Substitutions in a minibinder against a clostridial DUF503 domain-containing protein

Target, a DUF503 domain-containing protein from Clostridia: MNWRYATLRSRTDDSMHVLVIEIALHLPWSTSLKDKRKVRYGLIDRLTRRHRISVKEVDCQDAQQTLRLGIAGVVLTEAGAHELEQSILKTIEENCDGEIREWNVEII

Starting binder, 70 residues: SAAKYLSHEMLLTFIAVFYAAKKAFKGGDEKKAEKILKEALDKKEEPKRRVFQYLSRRLMKRRRRRKAAQ

The site lies mostly on the target's β-strands, where nonpolar V18, A72, V74 and I108 are accompanied by polar S54 and K56 and the acidic residues E22, D59 and E106. The binder covers it with helices 1 and 3, while its N-terminal loop lies against target M16. Each variant is made from the best design so far, called the baseline, and compared with it. All structures and outcomes are computed predictions, and none comes from an experiment.

Should L6I be made, recognition of the target is predicted to deteriorate. Binder L6, in the N-terminal loop, rests against target M16 and V74, and isoleucine keeps the same partners. The contacts do not explain the loss, although a side chain that branches closer to the backbone may fit less comfortably here. The starting design remains the baseline.

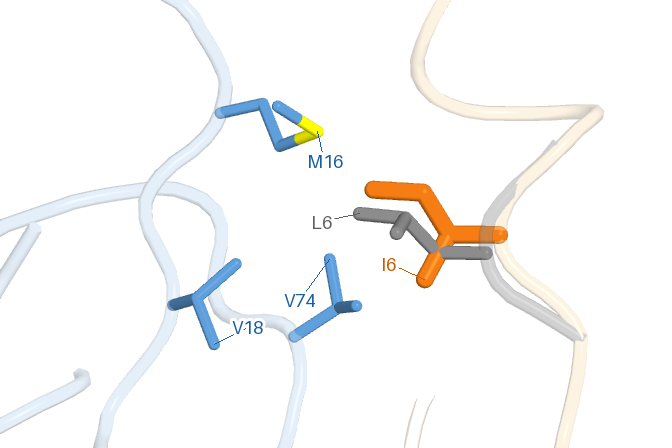
L6I, with the old side chain in gray, the new one in orange, and target M16, V18 and V74 in blue. Each close-up shows one of several predicted models, with close polar atoms joined by dashes; the text goes by what most predictions agree on, which may be fewer bonds.

Provided L11N and K23N are present, the binder's hold on the target is expected to loosen greatly. In helix 1 of the baseline, L11 covers target S54, A72 and V74, and K23 forms a salt bridge with target D59. The variant cannot be placed reliably on the target. Putting an amide on a largely nonpolar patch and removing a charge pair could both contribute, and neither substitution is kept.

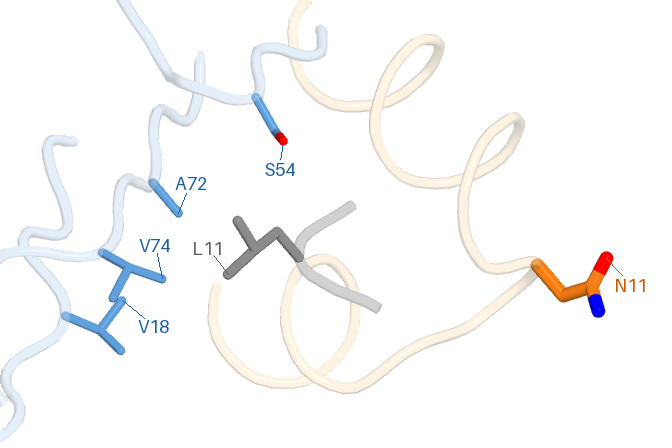
L11N near target V18, S54, A72 and V74, with the variant laid onto the baseline pose.

By the model's reckoning, the variant with L12S and F14Q is a far weaker binder than the baseline. From helix 1, L12 ordinarily lies against target S54 and K56, and F14 against target I108. With both made polar, no dependable binding arrangement emerges, which suggests that the helix needs its hydrophobic face. The two effects cannot be separated, and the pair is dropped.

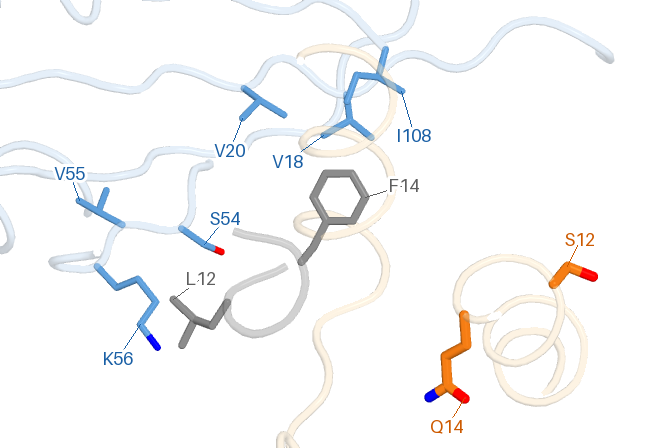
L12S and F14Q overlaid on the baseline pose, near target V18, V20, S54, K56 and I108.

R63L is predicted to strengthen binding to the target. Binder R63, in helix 3, forms a salt bridge with target E106, which leucine only grazes. Binder K22 now pairs with that glutamate. Since binder R62 and R66 also engage it in the starting design, one inference is that removing R63 eases a crowding of positive charge on helix 3. R63L enters the baseline.

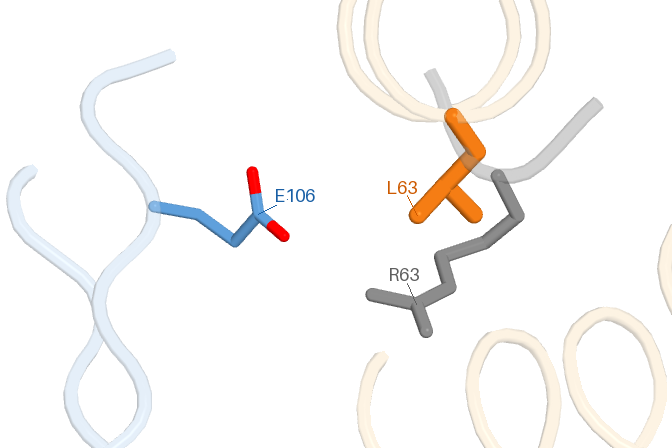
R63L beside target E106.

Should F18N be made, predicted recognition of the target continues essentially unaltered. In helix 1, the ring of F18 leans on target I108, whereas asparagine hydrogen-bonds to target E22. Binder K22 also gains a salt bridge with E22, and binder A3 and Y54 come against target M16. These gains may offset the lost aromatic contact. The baseline keeps F18.

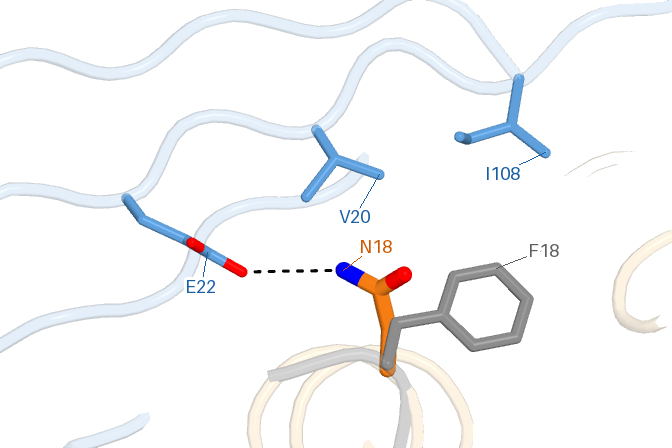
F18N with target V20, E22 and I108.

With R50K present, the binder's modelled hold on the target stays about the same. Position 50 lies in helix 3, and neither arginine nor lysine makes a lasting contact with the target. A neutral result is unsurprising for an exchange that also preserves the charge, and it is not carried forward.

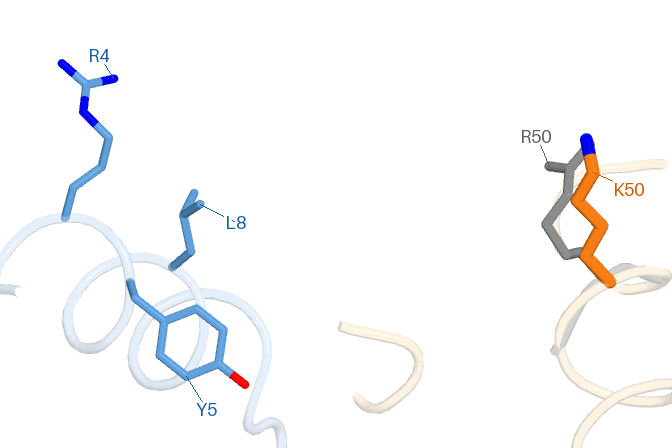
R50K with target R4, Y5 and L8.

By the model's reckoning, the R50A variant is about as good a binder as the baseline. Alanine, like arginine, has no persistent partner on the target. Because both the charge and most of the side chain can go, binder position 50 appears to contribute little to recognition. The baseline is unchanged.

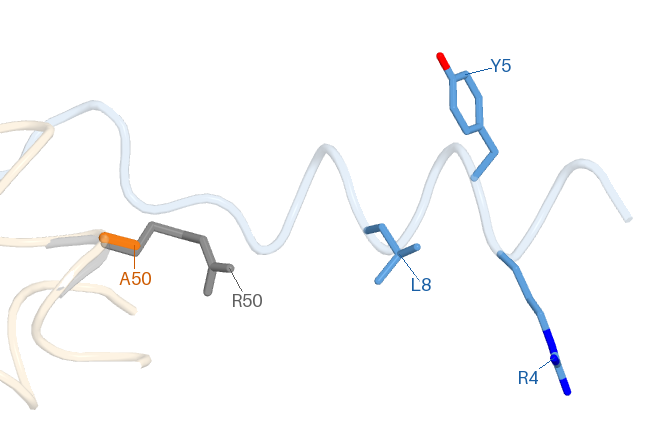
R50A with target R4, Y5 and L8.

Together, A16Q and Y19M weaken predicted binding. In helix 1, Y19 lies across target E22, V58, D59 and R68 and hydrogen-bonds to D59, while methionine reaches only E22 and V58. Binder A16 brushes target K56, and glutamine merely extends this light contact to E57 and V58. Binder R58 gains hydrogen bonds to target H17 and the backbones of M16 and I108, evidently without compensating. The cost could come from the reduced coverage at position 19 or the added bulk at 16, and both substitutions are discarded.

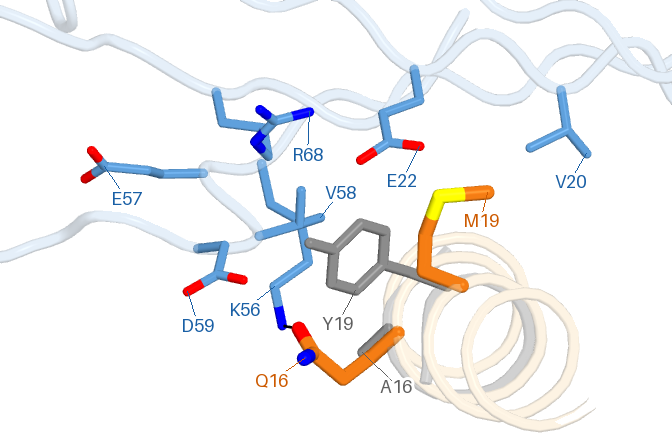
A16Q and Y19M with target E22, K56, E57, V58, D59 and R68.

Should A2N and Y54N be made, recognition is expected to continue much as before. Binder A2, in the N-terminal loop, gives up its contact with target M16, and Y54, in helix 3, its faint touch on target D13. Neither asparagine finds a regular partner. Meanwhile binder F14 reaches target V20, and binder R58 hydrogen-bonds to the backbone of target M16. The losses seem minor or compensated, and the pair is not adopted.

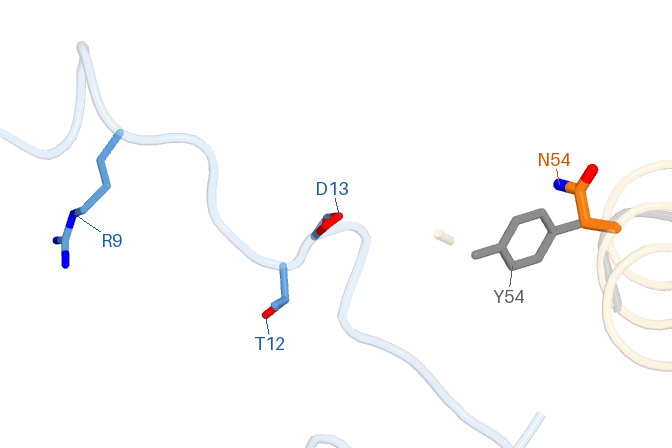
Y54N with target R9, T12 and D13.

Provided Y19N and L59K are present, the computed hold on the target loosens greatly. Asparagine is much shorter than the tyrosine that spans target E22, V58, D59 and R68, and lysine brings a charge to the spot where helix 3 meets target I108. Either could be damaging, but the variant's placement is too uncertain for its contacts to be read. The baseline keeps Y19 and L59.

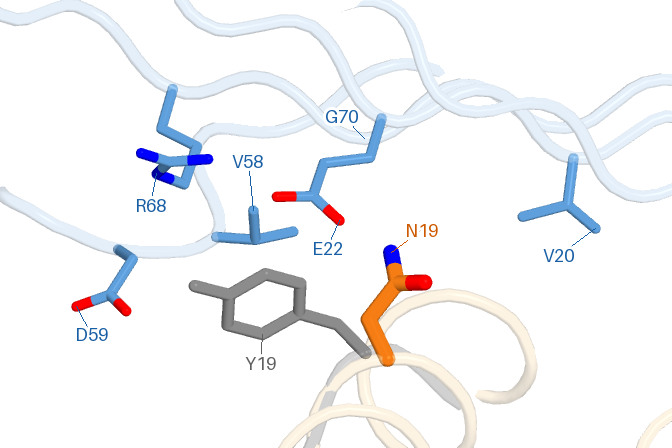
Y19N superimposed on the baseline pose, near target E22, V58, D59 and R68.

By the model's reckoning, the variant with S7D and Y54M is a stronger binder than the baseline. In helix 3, methionine settles against target D13, which tyrosine only skims. Binder position 7, in the loop, has no stable target contact before or after. Elsewhere, binder F14 gains target V18 and V20, binder R58 hydrogen-bonds to the backbone of target M16, and binder F18 leaves target I108. Flexible methionine may let the helices seat better, and aspartate may stabilize the start of helix 1, but neither substitution is tested alone. Both join R63L in the baseline.

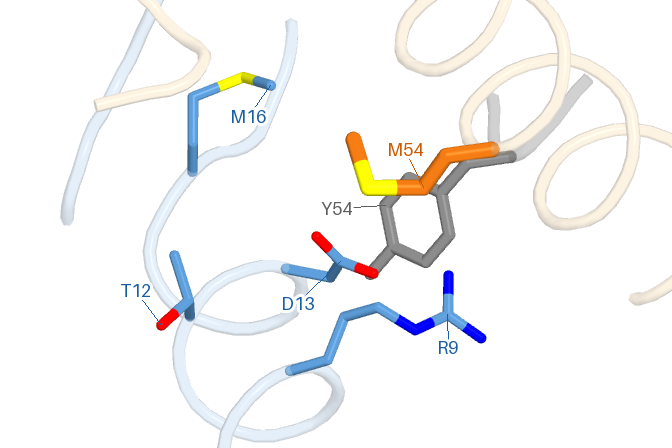
Y54M with target R9, T12, D13 and M16.

R66K leaves predicted binding essentially unchanged. From helix 3, lysine forms the same salt bridge with target E106 as arginine does, so this contact does not appear to need the guanidinium group. R66 stays in the baseline.

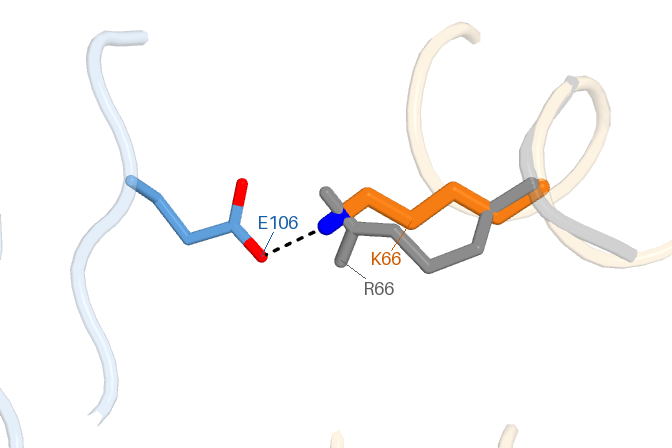
R66K beside target E106.

Should R62V be made, modelled recognition remains about level. Binder R62, in helix 3, pairs with target E106, hydrogen-bonds to the backbone of I107 and rests on I108. Valine loses the polar interactions but sits against E106 and I108. Exposed salt bridges often yield little net energy because water competes for the charges, which may explain why nonpolar contact can stand in. The substitution is not retained.

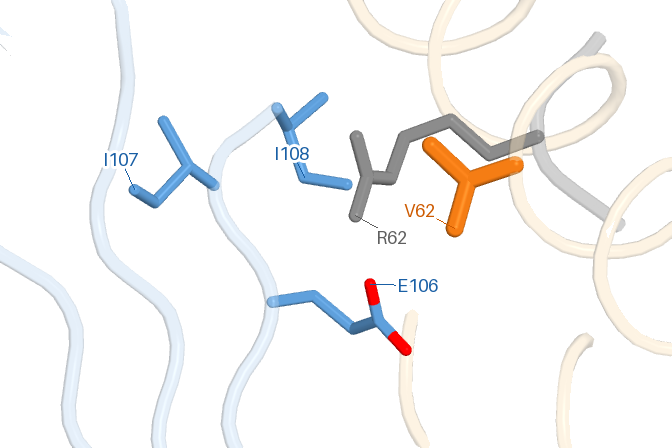
R62V with target E106, I107 and I108.

Provided K22R is present, the binder's grip is expected to hold steady. Binder K22, in helix 1, forms a salt bridge with target E22 in the current baseline, and arginine preserves it. Either long, basic side chain seems to suit this acidic spot, and the baseline keeps lysine.

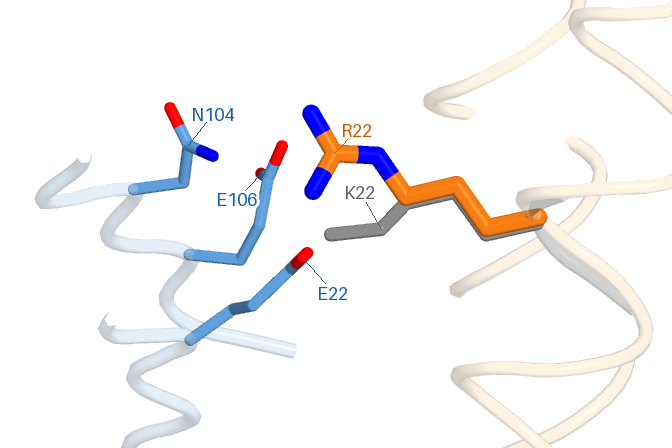
K22R with target E22, N104 and E106.

By the model's reckoning, the variant with K22I and L59Y is a weaker binder than the baseline. Isoleucine loses the salt bridge with target E22 and finds no replacement. In helix 3, tyrosine lies against target E106 and I108, where leucine has only a slight contact with I108, but binder L55 loses its own contact with that residue. The missing charge pair, displacement by the larger ring, or both may be responsible. Neither substitution is kept.

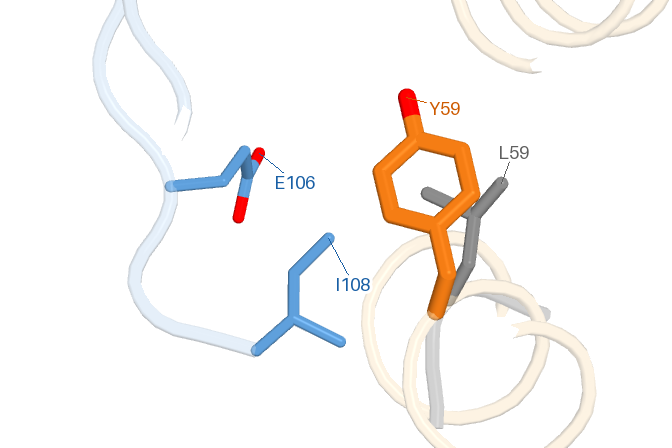
L59Y with target E106 and I108.

Y19R is predicted to leave binding about where it is. Arginine retains tyrosine's contact with target E22, V58 and D59, forms salt bridges with both acids and hydrogen-bonds to the backbone of V58. It also brings a positive charge close to target R68, while binder I15 loses target S54 and binder A16 loses target K56. The gains and penalties plausibly cancel, and Y19 remains.

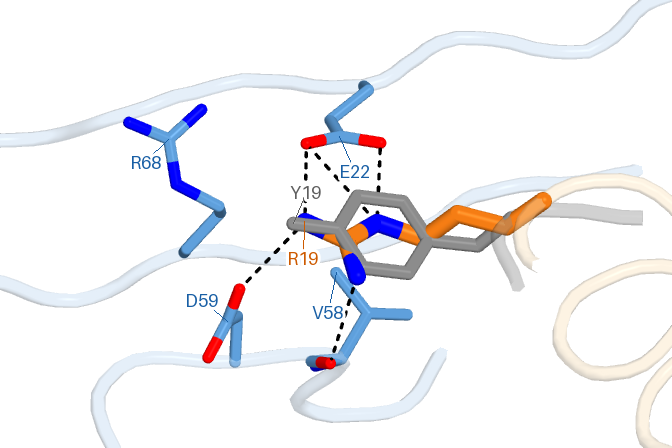
Y19R with target E22, V58, D59 and R68.

Should H8N and R62K be made, computed recognition continues largely unaltered. At the start of helix 1, asparagine keeps histidine's hydrogen bond to target S54, though it no longer lies snugly against that residue. In helix 3, lysine reproduces arginine's salt bridge with target E106, its hydrogen bond to the backbone of I107 and its contact with I108. The survival of these interactions probably accounts for the even result, and the baseline keeps H8 and R62.

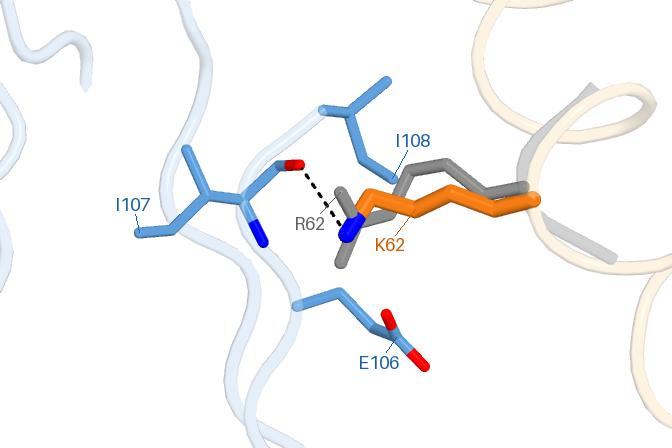
R62K with target E106, I107 and I108.

Provided I15V and Y19L are present, the binder's hold on the target is expected to stay much the same. In helix 1, valine keeps isoleucine's contacts with target K56, G70, I71 and A72 but not S54. Leucine gives up target D59 and R68 and lies on V20, E22 and V58. Binder L12, F18 and K22 gain contacts with target V55, I108 and E106, respectively, while binder A16 loses target K56 and binder L55 loses target I108. This repacking may absorb the smaller side chains, and it suggests that the tyrosine's hydrogen bond is dispensable. The pair is not adopted.

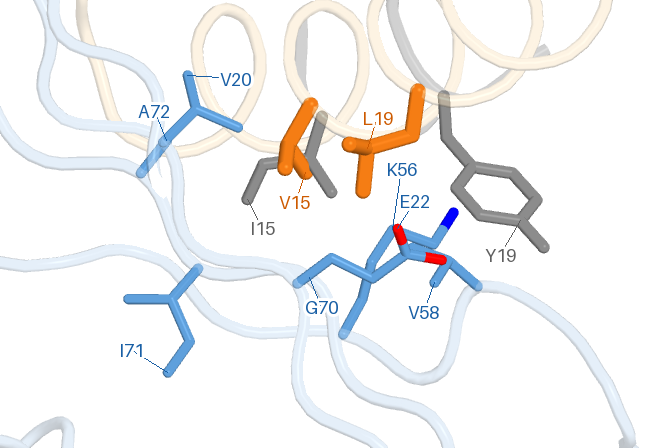
I15V and Y19L with target V20, E22, K56, V58, G70, I71 and A72.

The best design of the series carries S7D, Y54M and R63L. It is predicted to bind far better than the starting design, and its interface is modelled with confidence.

Final binder: SAAKYLDHEMLLTFIAVFYAAKKAFKGGDEKKAEKILKEALDKKEEPKRRVFQMLSRRLMKRLRRRKAAQ

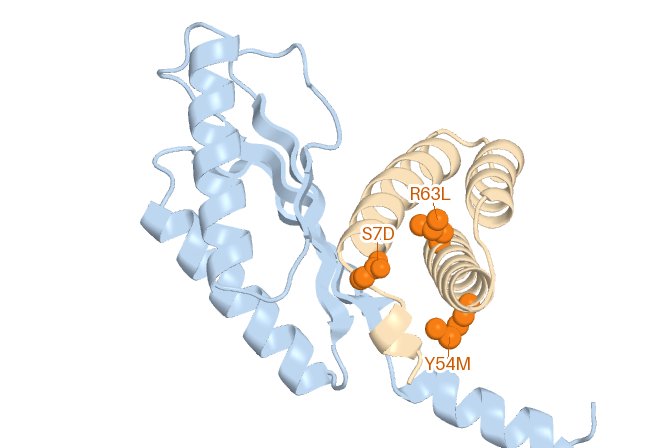
The whole final complex, with the target in pale blue, the binder in pale orange, and the side chains changed by S7D, Y54M and R63L as orange spheres.

Against this target, the predictions favor a hydrophobic face on helix 1 laid across the strands. Binder L11, L12, F14 and I15 together cover target V18, V20, S54, K56, G70 to A72 and I108, and in the preceding loop, leucine at position 6 suits target M16 and V74 better than isoleucine. Binder position 19 accepts tyrosine, arginine or, alongside I15V, leucine, all of which reach target E22 and V58. Around this core, the favored designs have a hydrogen-bonding side chain at position 8 for target S54, and basic residues at 22, 23 and 66 for target E22, D59 and E106.

On helix 3, binder L55 lies on target V18 and I108, and binder R58 makes a network of polar contacts, although neither is varied. The predictions prefer leucine to arginine at 63, and favor methionine at 54 together with aspartate at 7, while positions 18, 50 and 62 tolerate the changes tried. They argue most strongly against polar or charged replacements at binder positions 11, 12, 14 and 59 and asparagine at 19 or 23, and also against A16Q with Y19M and K22I with L59Y. Each of these is tested only in a pair, so its individual share of the predicted loss is unknown.